The target was Rhombotin-1.

Target sequence: MMVLDKEDGVPMLSVQPKGKQKGCAGCNRKIKDRYLLKALDKYWHEDCLKCACCDCRLGEVGSTLYTKANLILCRRDYLRLFGTTGNCAACSKLIPAFEMVMRARDNVYHLDCFACQLCNQRFCVGDKFFLKNNMILCQMDYEEGQLNGTFESQVQ

Starting minibinder sequence: QVYADGGLELAGATKDSSPKEIYRKFIRWLMSLRERLIRRGISERKISYVSRTLELIKKYKKKGVPVSFAWKIIKKAVRVVYKNQ

Folding the sequences together gives this model.
């Protein structure tokens, strides 16, 4: 299951308290500015809390930040990179829009999941496989199922 | 009910996707793939291959090479990384 911690983060501009200066999580230097940002349980220069894709500042009014795959992102780039296009027919997990996948009829699969569902023999581009009862099978397991009557002879 | 082979696709691409959009997705996918290989401690040979492929795809994008040639390069990278699992 994909749980997106801190997907609704809203950076807060704050006045730096007197005393020990806070370290910036972006550049790892002490923040000497009068104002700093608090986000992700850390402190940031206003210039250091930026989208990893487009470099837009995430501390500006109305900004929301998202985290995924060790990236800090604006909403636009988060949705472009991690917006779903459907679920893997083998593992049922969501497939990001940039992923390379294998398609078999109406089903898509992560490349890591494109294997016989009985014996886990992997398939690559150009390999022969069978789709029966919404299961992807190698030739051997398909033929064995036909002989034993364990599978329906039809695919929807 | 039998497929002769599977179709390799970019999950978010359609036939209406521009070449620039397709190239950006190839690059993002290759970067993600390299990160996963490094994180899993998988083969320096495969990581190096993915790195070279990434640089080649970037060059193709810059020169405006048709996407069909880039697809050939991508298919080979898939075979190198995922063959003999």
């Amino acid at each position: 299951m994909m749980v997106l911690d801190k997907e609704d983060g809203v950076p807060m501009l704050s006045v730096q308290p007197k005393g020990k200066q806070k370290g910036c999580a972006g550049c790892n230097r002490k923040i000497k500015d009068r104002y700093l940002l608090k986000a992700l349980d850390k402190y940031w220069h206003e210039d250091c809390l930026k989208c990893a894709c487009c470099d837009c500042r995430l501390g500006e009014v109305g900004s929301t930040l998202y985290t995924k795959a060790n990236l800090i992102l604006c909403r636009r780039d988060y949705l472009r990179l991690f917006g779903t296009t459907g679920n893997c027919a083998a593992c049922s997990k969501l497939i990001p829009a940039f992923e390379m996948v294998m398609r078999a009829r109406d089903n898509v699969y992560h490349l890591d999941c494109f294997a016989c569902q009985l014996c886990n023999q992997r398939f690559c581009v150009g390999d022969k496989f069978f789709l029966k009862n919404n299961m992807i099978l190698c030739q051997m397991d398909y033929e064995e199922g036909q002989l034993n009557g364990t599978f329906e002879s039809q695919v929807q | 009910q039998v497929y002769a082979d599977g179709g390799l696709e970019l999950a978010g691409a359609t036939k209406d996707s521009s070449p620039k959009e397709i190239y950006r997705k190839f690059i993002r996918w290759l970067m993600s793939l390299r990160e996963r290989l490094i994180r899993r401690g998988i083969s320096e040979r495969k990581i190096s291959y993915v790195s070279r492929t990434l640089e080649l795809i970037k060059k193709y994008k810059k020169k405006g090479v048709p996407v069909s040639f880039a697809w050939k390069i991508i298919k080979k990278a898939v075979r190198v990384v995922y063959k003999n699992q």

All structures and effects on binding described here were predicted by computer, and none was measured.

In trial 1, the mutation E9D gave a far poorer predicted binder than its parent, the starting design. Glu9, on the binder's second strand, had formed a backbone hydrogen bond with target Val101 and a salt bridge with Arg103, while packing against both. The variant could not be placed reliably on the target. Aspartate keeps the charge but is one methylene shorter, which suggested that reach or strand-forming tendency mattered here.

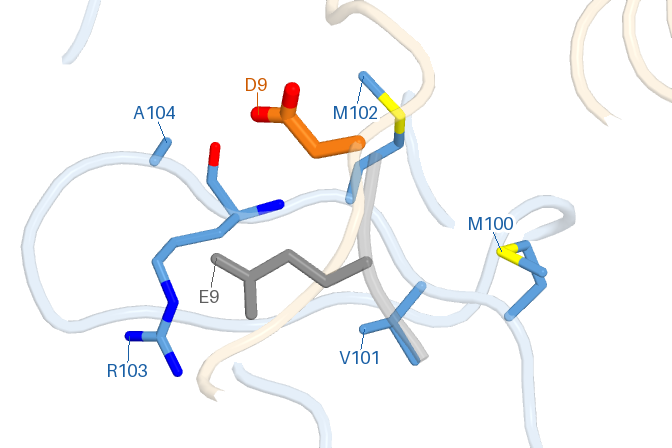
The E9D site, with the old side chain in gray, the new one in orange and target residues, including Val101 and Arg103, in blue. Here and below, any dashes link polar atoms that lie close in one sampled model; only those that persist from model to model count as bonds in the text.

Trial 2 introduced G7P, and the modelled interface deteriorated. Gly7, on the same binder strand, had shared a backbone hydrogen bond with target Arg103. Proline lacks an amide hydrogen and restricts the backbone, so it may have disturbed this strand pairing, although the variant's position was too uncertain to tell.

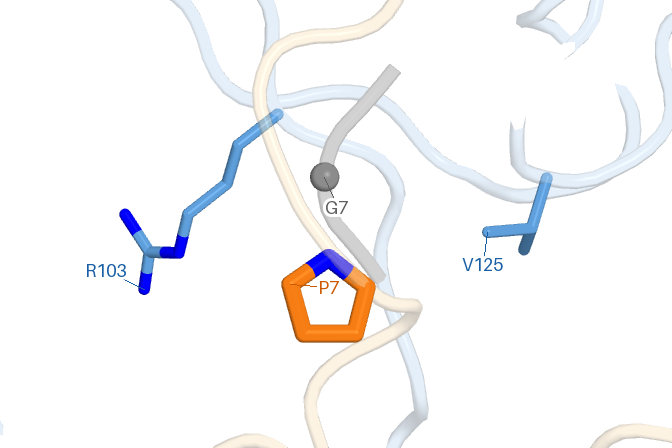
G7P beside target Arg103 and Val125.

With G12S in trial 3, predicted binding became much poorer. The binder's Gly12, in the loop after the second strand, had hydrogen-bonded to the backbone of target Ala97. No dependable complex emerged with serine. The loop possibly needed a backbone shape or a close approach that glycine allows more readily.

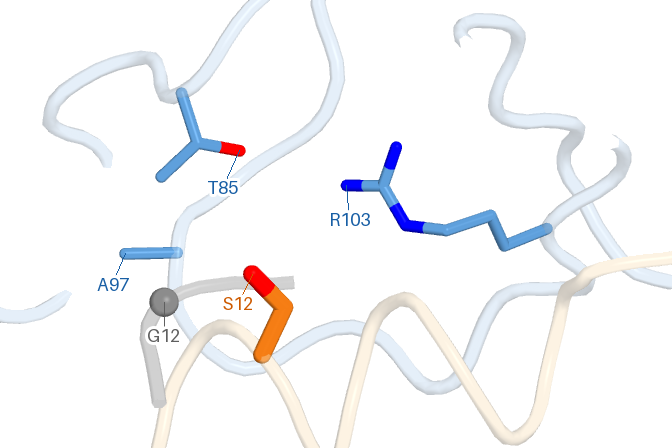
G12S with target Thr85, Ala97 and Arg103.

Trial 4 tested Y82H, which made a poorer predicted binder. Tyr82, on the binder's third helix, had rested against target Leu111 and Asp112. Histidine's contacts could not be assigned with confidence, but its smaller, more polar ring probably covered this patch less well.

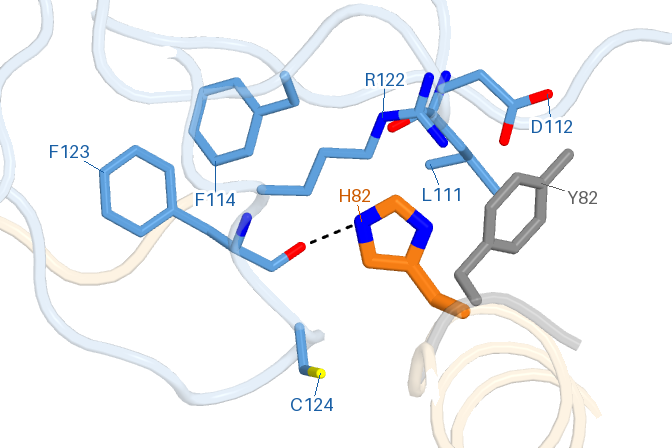
Y82H near target Leu111, Asp112 and Arg122.

In trial 5, Y82L at the same position caused the modelled interface to deteriorate sharply, again leaving the binder's placement unresolved. Leucine is hydrophobic but has neither a flat ring nor a hydroxyl. Together, the two mutations suggested that the surface at target Leu111 and Asp112 suited tyrosine's combination of length, ring and polar tip.

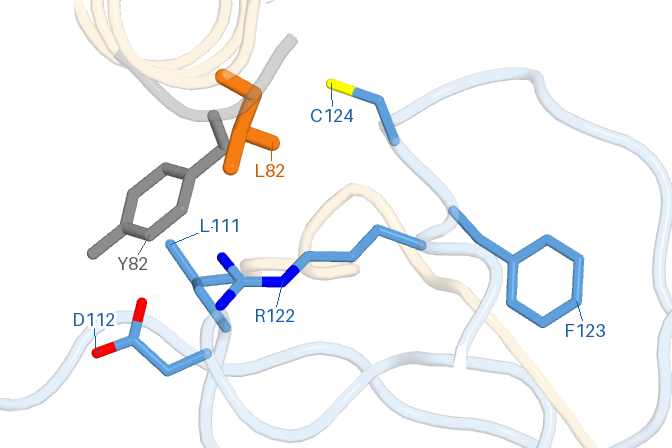
Y82L near target Leu111, Asp112 and Cys124.

G6W, in trial 6, yielded a much poorer predicted binder. Gly6 lay in a binder loop and had only grazed target Met102, Arg103 and Phe129. The tryptophan variant found no convincing fit. Its bulk may have crowded the site, or the turn between the binder's strands may have depended on glycine's flexibility.

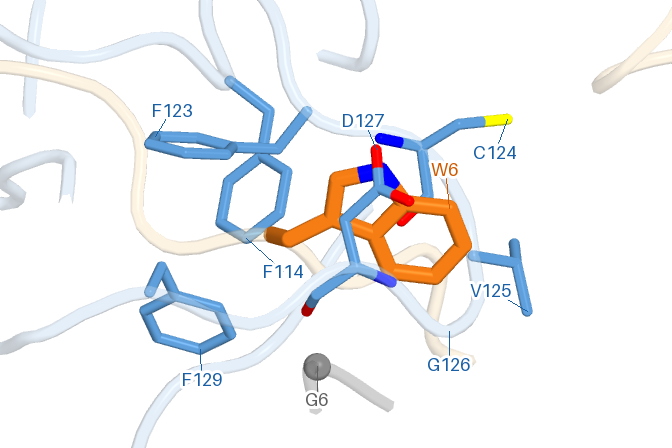
G6W among target residues including Val125, Gly126 and Phe129.

Trial 7 made the mutation F26M, and the modelled interface worsened. Phe26, on the binder's first helix, had packed against target Met100, as had binder Leu8, Leu10, Trp29, Trp71 and Ile74. The new arrangement was uncertain, but a flexible methionine plausibly supported this hydrophobic cluster less well than a rigid ring.

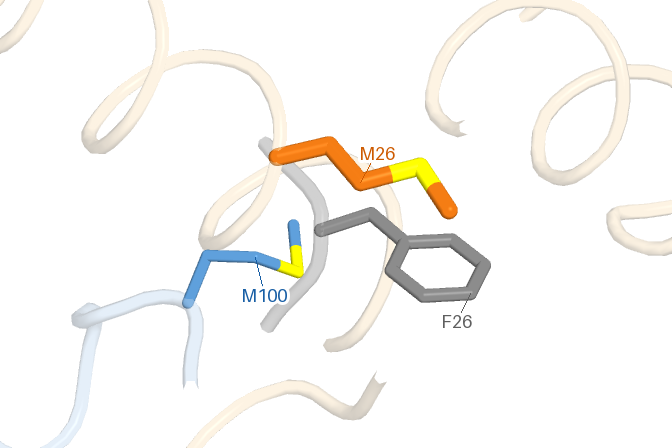
F26M next to target Met100.

After V78M in trial 8, the design was a far poorer predicted binder. Val78, on the binder's third helix, had touched target Leu111. No trustworthy contacts could be read for methionine, whose longer chain may have overfilled a space suited to compact valine.

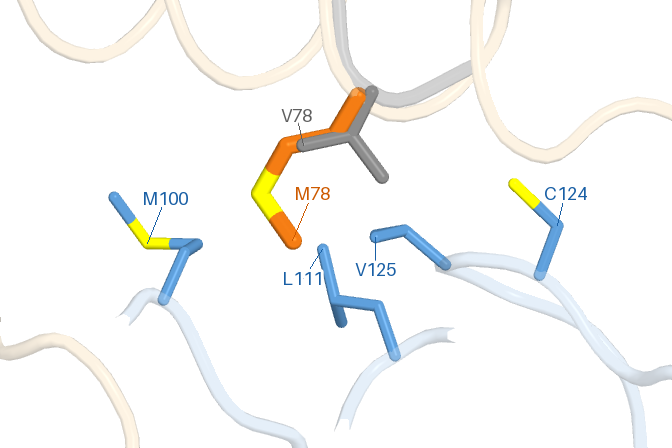
V78M with target Met100, Leu111, Cys124 and Val125.

In trial 9, L8I made the modelled interface deteriorate. From the binder's second strand, Leu8 had nestled among target Met100, Met102, Leu111 and Val125, whereas the variant had no well-defined docking position. Isoleucine is the same size but branches nearer the backbone, so this pocket appeared sensitive to shape.

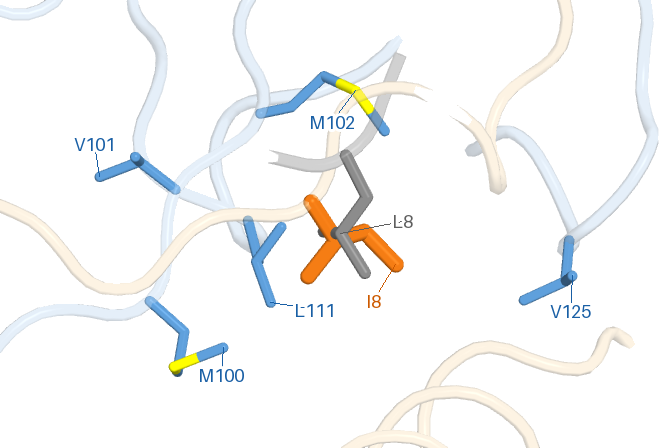
L8I amid target Met100, Met102, Leu111 and Val125.

Q85D, in trial 10, left predicted binding essentially unchanged. Neither glutamine nor aspartate at the binder's C-terminus kept a lasting contact with the target, which probably explained why the added charge mattered so little. The starting design remained the parent, with none of the mutations so far carried forward.

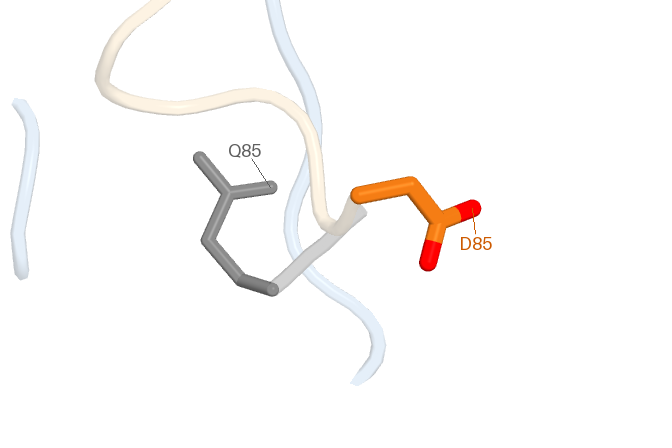
Q85D, with no target residue close enough to be drawn.

Trial 11 introduced R24I, and the modelled interface improved greatly. Arg24, on the binder's first helix, had made no persistent contact with the target, whereas Ile24 packed against target Cys53 and Leu81. Replacing a long, charged side chain with a compact hydrophobic one probably let the helix bury this nonpolar patch. Elsewhere, binder Gln1 lost its backbone hydrogen bond with target Leu131, and binder Ala11 its packing against target Ala97, but the gain apparently outweighed both. The R24I variant became the parent.

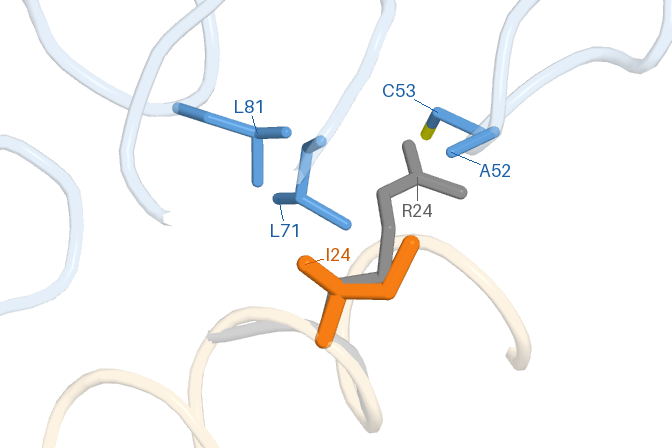
R24I facing target Ala52, Cys53, Leu71 and Leu81.

Adding R28L in trial 12 produced a far better predicted binder than that new parent. Arg28, one turn along the binder's helix from Ile24, had lain against target Ala69, Phe82 and Phe98. Leu28 kept both phenylalanine contacts and exchanged Ala69 for Leu81, which Ile24 also touched. Leucine likely extended the hydrophobic face while removing a charge from oily surroundings. The backbone hydrogen bond between binder Gln1 and target Leu131 also returned. The parent now carried both R24I and R28L.

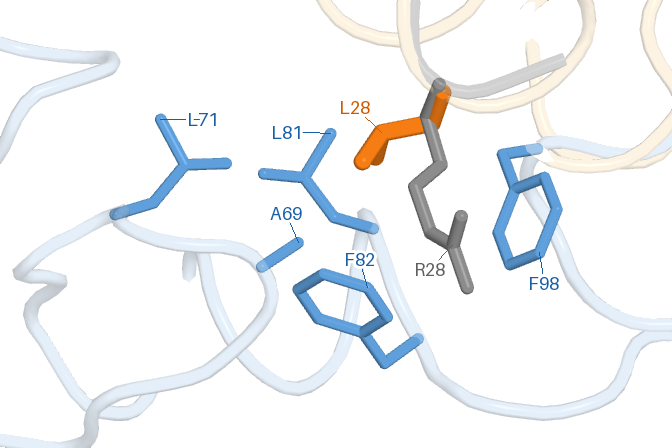
R28L with target Ala69, Leu81, Phe82 and Phe98.

In trial 13, Y3F made no appreciable difference to the modelled interface. Tyr3, on the binder's first strand, had packed against target Arg105 and Phe129 and formed a backbone hydrogen bond with the latter. Phenylalanine preserved all of this and also touched target Leu131. The hydroxyl therefore seemed dispensable, but the mutation was not kept.

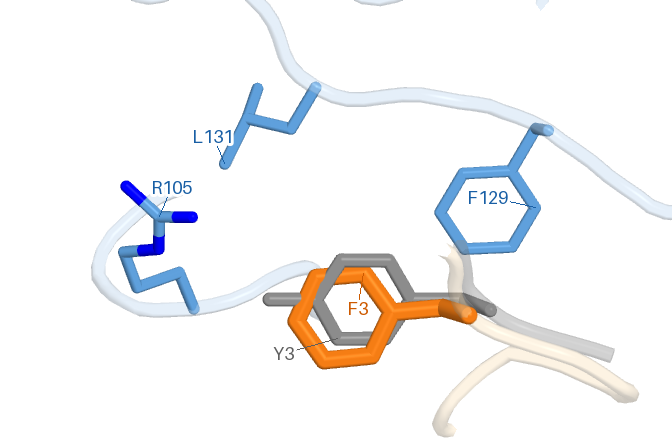
Y3F alongside target Arg105, Phe129 and Leu131.

Trial 14 tested E21L, and the result was a poorer predicted binder. Glu21, on the binder's first helix, had touched target Cys53 and formed a salt bridge with Arg80. Leucine packed against Cys53, Arg80 and Leu81 but could not pair with the charge. Binder Lys25 left target Leu81 and hydrogen-bonded to the backbone of target Ala97, which gained packing from binder Ala11 but lost its hydrogen bond with binder Gly12. The new contacts apparently did not repay these losses, and the parent stood.

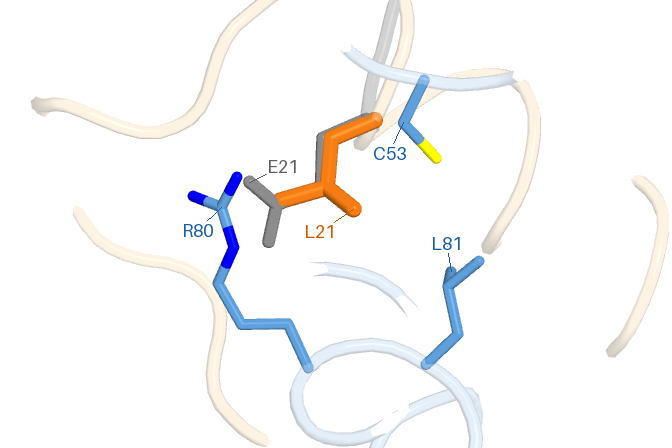
E21L beside target Cys53, Arg80 and Leu81.

With E21W in trial 15, the modelled interface deteriorated severely. Like leucine, tryptophan touched target Cys53, Arg80 and Leu81 without the salt bridge, and the same contacts were exchanged around target Ala97. In addition, binder Ala11 lost its packing against target Val101, as did binder Ile74 against target Met100. Both mutations pointed to the value of glutamate's charge, and the bulky ring may have done further harm by shifting the binder.

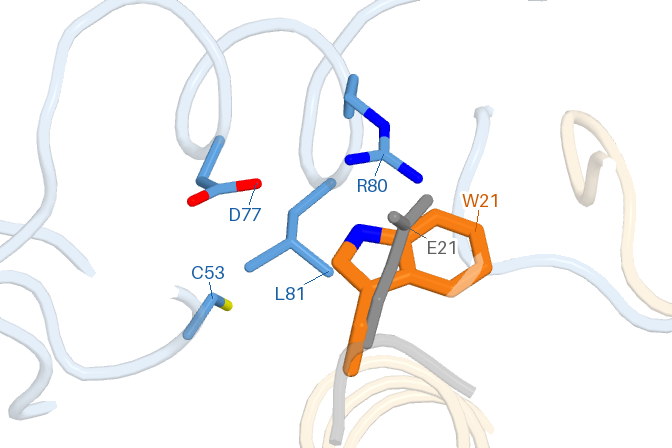
E21W beside target Cys53, Asp77, Arg80 and Leu81.

The best design overall came from trial 12. It carried R24I and R28L and was a far better predicted binder than the start, with a confidently modelled interface.

Final sequence: QVYADGGLELAGATKDSSPKEIYIKFILWLMSLRERLIRRGISERKISYVSRTLELIKKYKKKGVPVSFAWKIIKKAVRVVYKNQ

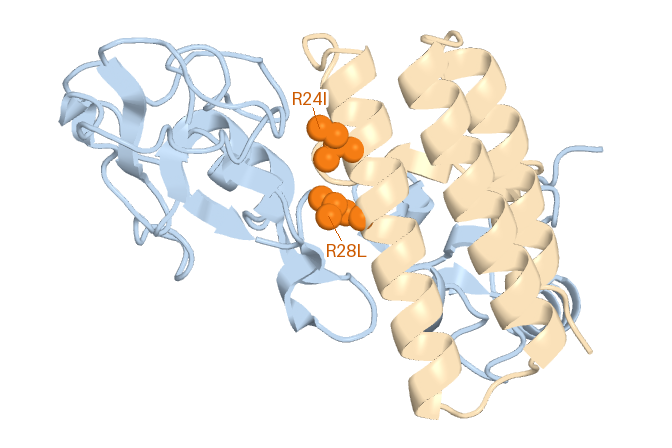
The whole final complex, with the target in pale blue, the binder in pale orange and the side chains changed by R24I and R28L as orange spheres.

Against this target, the predictions favored hydrophobic side chains at binder positions 24 and 28, where isoleucine and leucine covered target Cys53, Leu81, Phe82 and Phe98. Around target Met100 and Leu111, they favored particular shapes on the binder: leucine at 8, phenylalanine at 26, compact valine at 78 and tyrosine at 82, which also hydrogen-bonded to target Asp112 in the final model. Glutamate was preferred at binder positions 9 and 21, opposite target Arg103 and Arg80 respectively. Backbone hydrogen bonds from binder residues 1, 3, 7, 9, 11 and 12 tied the strands and adjoining loop to the target, with either tyrosine or phenylalanine serving at position 3.

The predictions argued against arginine on the nonpolar patch, against the replacements tried for binder Gly6, Gly7 and Gly12, and against shortening Glu9 or trading the salt bridge of Glu21 for hydrophobic bulk.